Client: The target is a PilZ domain-containing protein from Rhizobiaceae: MSMVMHLAEAKPGKLTTSYKHYYIERPCRILVVGQHLKTKTKYQCLLRHISIGGAMVDFNAHILLPAHFFLQIDGFQEEIGCSQVHRHNSELGVRFNMQLAPEFLSRLIRMNFTSGLI

The starting minibinder is: MSIEEVDKDFKKLQDKVKKKIKKAKTPEEVAKLLKEARKKMAEAAKDYKDKEEVSDLMDFYIYVLLMMLPPKDKKKAEKLLDQ

Consultant: All structures and effects here are computed rather than measured, and come from comparing predicted interfaces.

Client: What does Y63F do in the binder?

Consultant: It is predicted to bind far more weakly. Y63, on helix 3, lies against target V33, L37 and F70 and hydrogen-bonds to target K40 and E79. Phenylalanine lacks the hydroxyl for those bonds, which may be why the variant has no reliable placement.

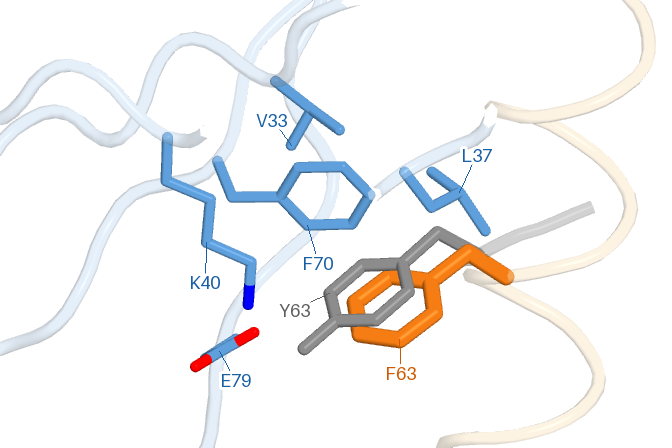
Y63F is shown with the old side chain gray, the new one orange, and target V33, L37, K40, F70 and E79 blue. Only one of the repeated predictions is pictured each time, with dashes for its possible hydrogen bonds; the text goes by what most predictions agree on, which may be fewer bonds.

Client: And L65V, on the same helix?

Consultant: That is expected to hurt. L65 grazes target M98, while the shorter valine makes no lasting contact. So small a loss does not fully explain the result.

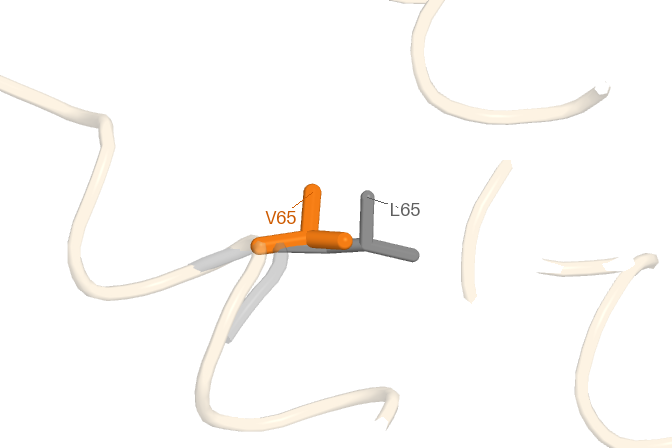
L65V is shown with the old binder overlaid on the new pose and no target residue close enough to draw.

Client: What about L57A+D59K?

Consultant: The pair is predicted to bind worse. On helix 3, alanine gives up most of L57's packing against target H68. D59 hydrogen-bonds to the target backbone at H36 and L37, whereas lysine bonds at G34 and Q35. The bond from binder S55 to target H36 also goes. Either replacement could be responsible.

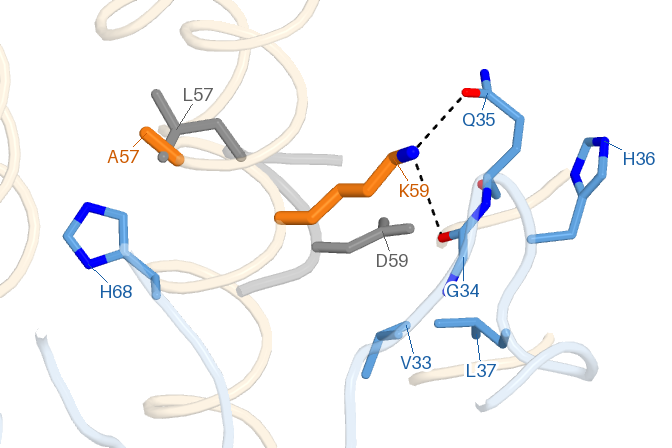
L57A+D59K appears with target G34, Q35, H36, L37 and H68.

Client: How does V64T fare?

Consultant: It is predicted to be very harmful. V64 rests against target F70, N97 and M98. Threonine loses the N97 contact, and binder S55 loses its bond to target H36. A hydroxyl may be poorly satisfied against this largely nonpolar patch.

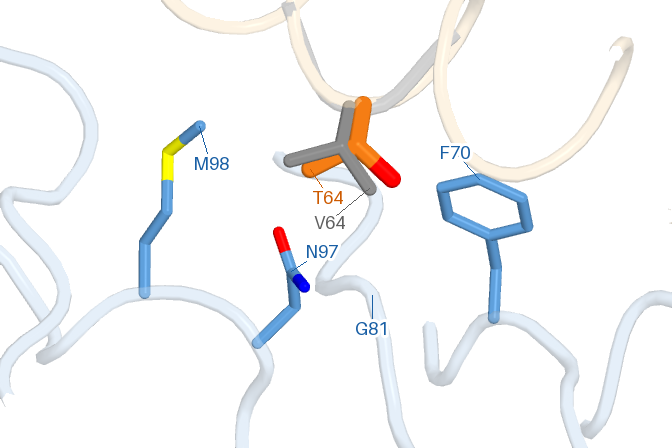
V64T appears with target F70, G81, N97 and M98, the old binder overlaid on the new pose.

Client: What happens with D59H+Y63E?

Consultant: Predicted binding is much weaker, with no dependable pose. The variant replaces both the aspartate that bonds to the target backbone and the ring that covers target V33, L37 and F70. Glutamate might also repel target E79, but the two effects cannot be separated.

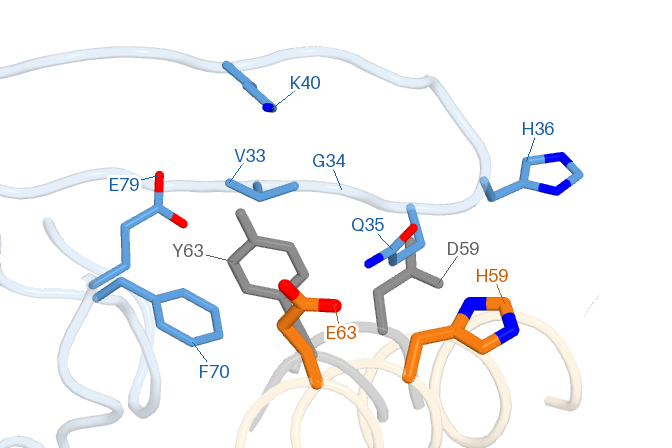
D59H+Y63E is drawn with target V33, H36, K40, F70 and E79.

Client: And I62Y+L66Q?

Consultant: This is expected to hurt greatly. Both original helix 3 residues brush target L37; glutamine still does, but tyrosine has no stable contact. These small changes leave the large effect unexplained.

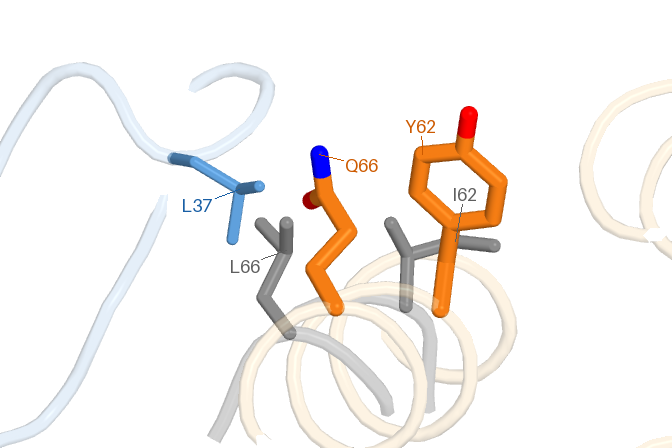
I62Y+L66Q is shown beside target L37.

Client: What about D7Q+K74Y, on helices 1 and 4?

Consultant: The variant is predicted to bind far worse and cannot be placed confidently. In the parent, D7 hydrogen-bonds to target H68, while K74 has no steady partner on the target. The histidine may prefer a carboxylate, though K74Y could also contribute.

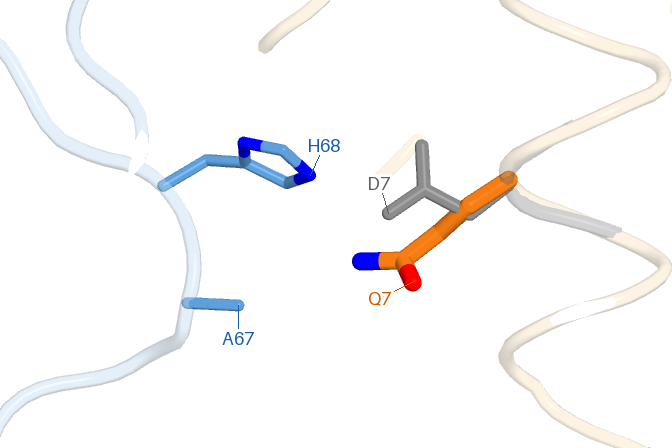
D7Q appears with target A67 and H68, the variant overlaid on the parent's pose.

Client: How about V64W+E78V?

Consultant: Together they are predicted to be very harmful. Tryptophan keeps target F70 and M98 but trades N97 for H6, and valine loses helix 4's light touch on target L37. The binder shifts, breaking the bond from its Q14 to target N97 and the packing of its K18 against target M98. The large ring may be crowding the interface.

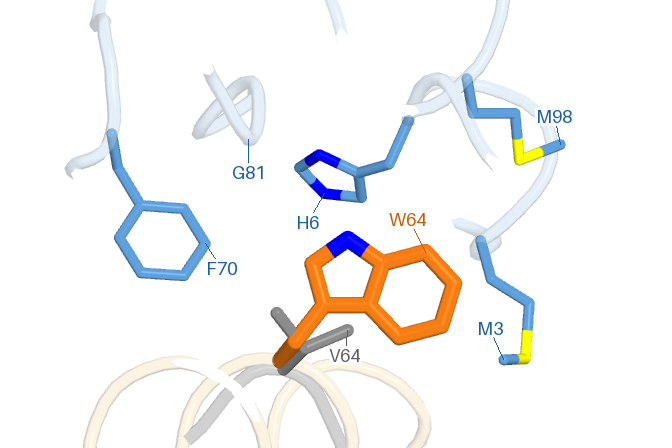
V64W appears with target H6, F70 and M98, the old binder overlaid on the new pose.

Client: What does Y63L do?

Consultant: It is predicted to bind more weakly, so the starting design remains the parent. Leucine keeps the nonpolar contacts with target V33, L37 and F70, and binder I62 settles against L37. That apparently does not make up for the lost hydrogen bonds to target K40 and E79.

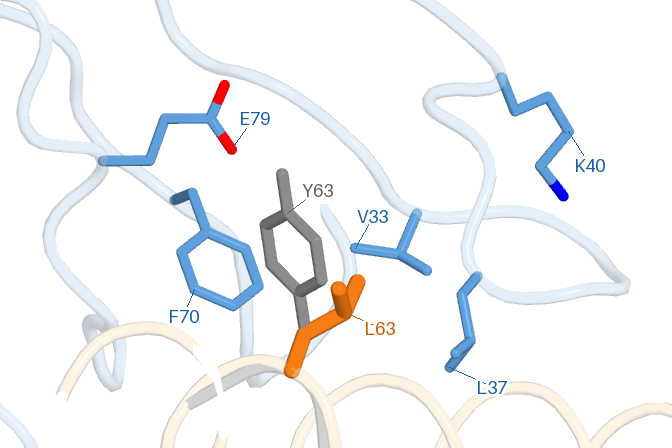
Y63L is drawn with target V33, L37, K40, F70 and E79.

Client: And Y63L+V64N?

Consultant: This variant is predicted to bind better and becomes the parent. L63 packs as it does alone, while N64 keeps target F70 and N97 but leaves M98. Binder D56 gains a salt bridge with target K40, and binder K18 bonds to the backbone of target A10.

Since Y63L alone is expected to hurt, V64N makes the difference, at least alongside leucine. Polarity alone is an unlikely reason, given V64T. Asparagine's shape may let the helix settle so that the new bonds form.

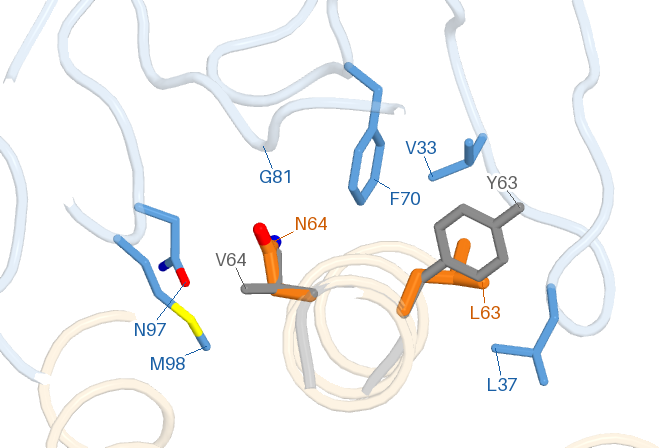
Y63L+V64N appears with target V33, L37, F70, N97 and M98, the old binder overlaid on the new pose.

Client: What about F60L?

Consultant: Much weaker binding is predicted, and no trustworthy pose emerges. From helix 3, the parent's F60 spans target H68, F69, F70, G81 and C82. A flat ring probably covers these strands, where glycine leaves room, in a way leucine cannot.

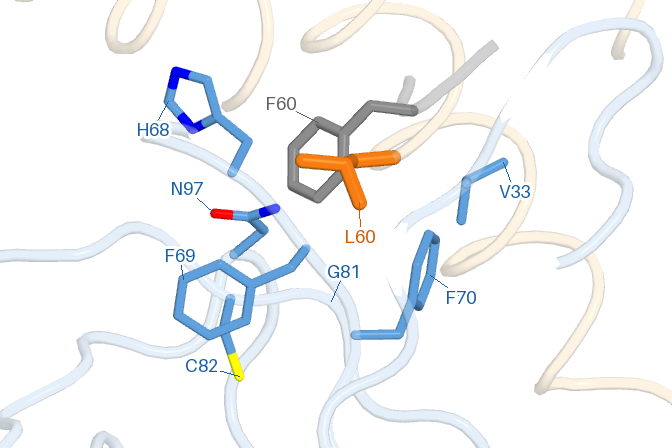
F60L is shown with target H68, F69, F70, G81 and C82.

Client: How does K18H+D59Y fare?

Consultant: It is expected to hurt badly. On helix 1, histidine keeps target M98 but loses the bond to target A10. Tyrosine lies against target V33 and L37 without aspartate's backbone bonds. The pose moves, and binder D56 loses its salt bridge. The target loop may need a compact hydrogen-bond acceptor, though D59Y is not isolated here.

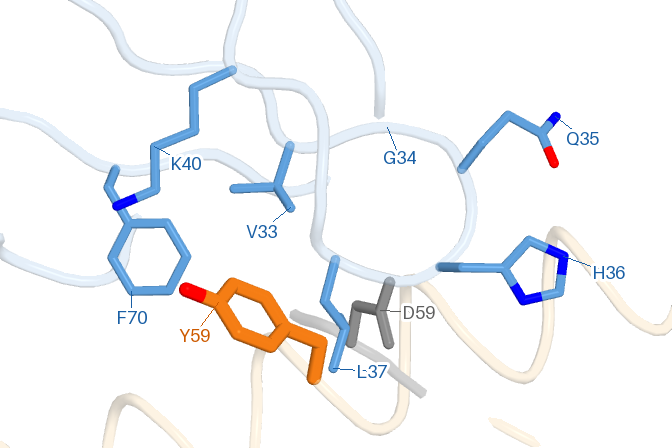
D59Y is drawn with target V33, G34, H36, L37 and K40.

Client: And P71A, on helix 4?

Consultant: It is predicted to be harmless but brings no gain, so the parent stays. Proline's contact with target H6 disappears, as do binder K18's bond to target A10 and some packing against target M3. These contacts seem dispensable.

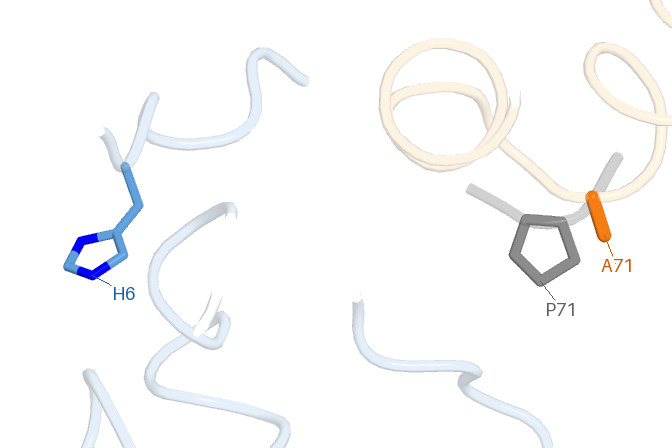
P71A is shown beside target H6.

Client: What comes of D7E+N64L?

Consultant: The pair is predicted to bind far worse. Glutamate still bonds to target H68, and leucine still meets target F70 and N97. Elsewhere, despite a new salt bridge from binder K22 to target E9, binder Q14, K18 and F60 lose target N97, A10 and C82, respectively. Keeping the same immediate partners may not preserve the wider fit.

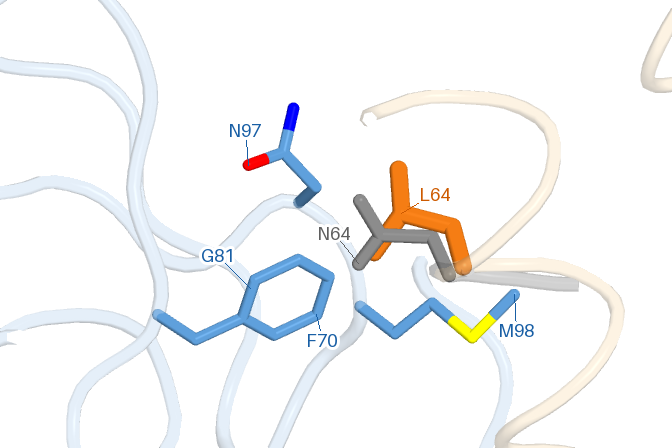
N64L appears with target F70, G81, N97 and M98.

Client: What about M67N?

Consultant: This replacement is expected to help, and it is carried into the parent. On helix 3, methionine lies against target F70 and E79; asparagine instead hydrogen-bonds to the E79 backbone. Binder K74 gains a salt bridge with that glutamate, while the bond to target A10 goes. A short amide probably suits this polar spot better than a long nonpolar chain.

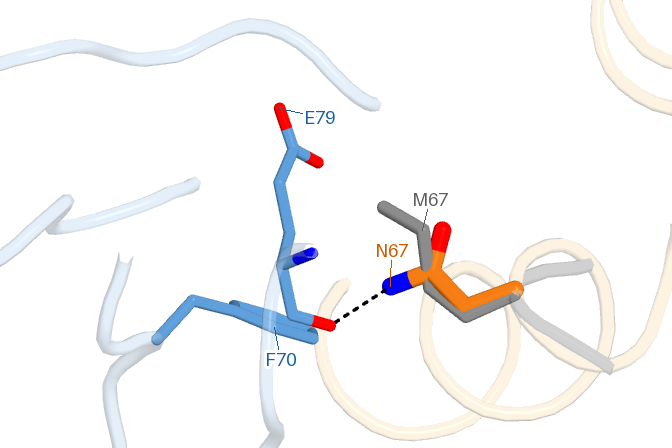
M67N is drawn with target F70 and E79.

Client: And K25L, in a binder loop?

Consultant: Predicted binding is essentially unchanged, and the parent is kept. Either side chain only grazes target M3, and new packing of binder V30 against it brings no evident benefit.

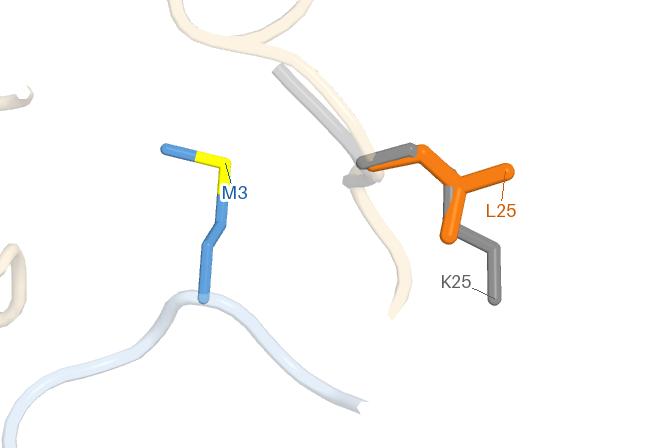
K25L is shown beside target M3.

Client: What does T26R+D73Y do?

Consultant: It is predicted to be neutral and is not kept. Binder loop position 26 still brushes target M3, and position 73 on helix 4 still rests against it. This end of the target may be too flexible to discriminate between them.

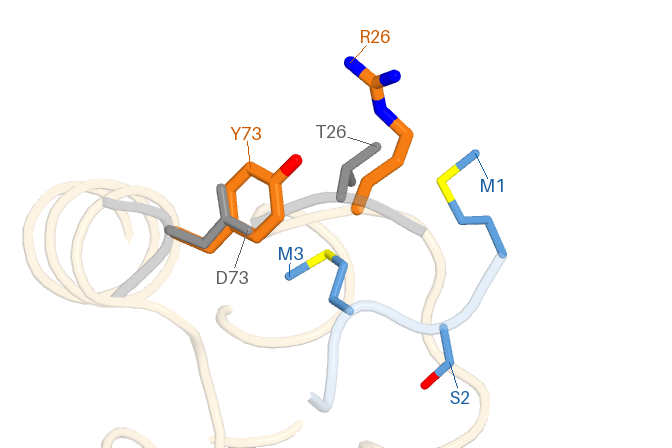
T26R+D73Y appears with target M1, S2 and M3.

Client: Which design is best overall?

Consultant: Y63L+V64N+M67N has a confidently modelled interface and is predicted to bind far more tightly than the start: MSIEEVDKDFKKLQDKVKKKIKKAKTPEEVAKLLKEARKKMAEAAKDYKDKEEVSDLMDFYILNLLNMLPPKDKKKAEKLLDQ

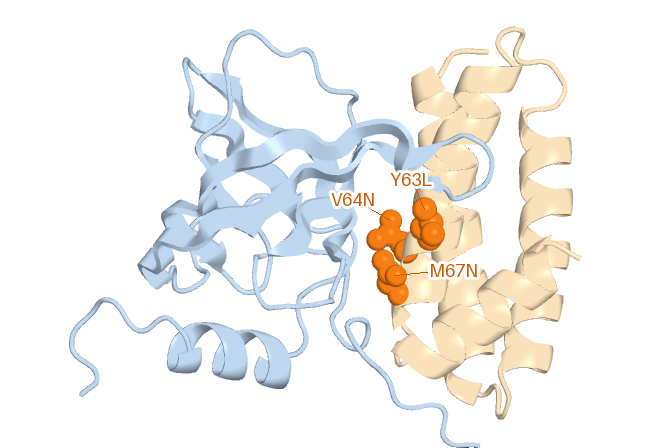
The final complex shows the target in pale blue, the binder in pale orange, and side chains that differ from the start as orange spheres.

Client: What does this target want from a binder?

Consultant: The predictions favor an interface carried by helix 3, with an aromatic F60 over target H68, F70 and G81, and L63 against target V33, L37 and F70, provided N64 accompanies it. Around that core they favor short polar side chains: N67 for the backbone of target E79, probably D59 for the backbone of target H36 and L37, and probably D7 for target H68. Those aspartates change only in pairs of replacements, so their roles are less certain. Binder D56 and K74 supply opposite charges for target K40 and E79.

The predictions argue against shrinking F60 to leucine, removing Y63's hydrogen bonds without the accompanying N64, and putting threonine or, less certainly, larger nonpolar residues at binder position 64. Positions with little target contact are not always free to change, as L65V and I62Y+L66Q suggest, although the replacements at binder positions 25, 26, 71 and 73, near the target's N-terminus, make little predicted difference.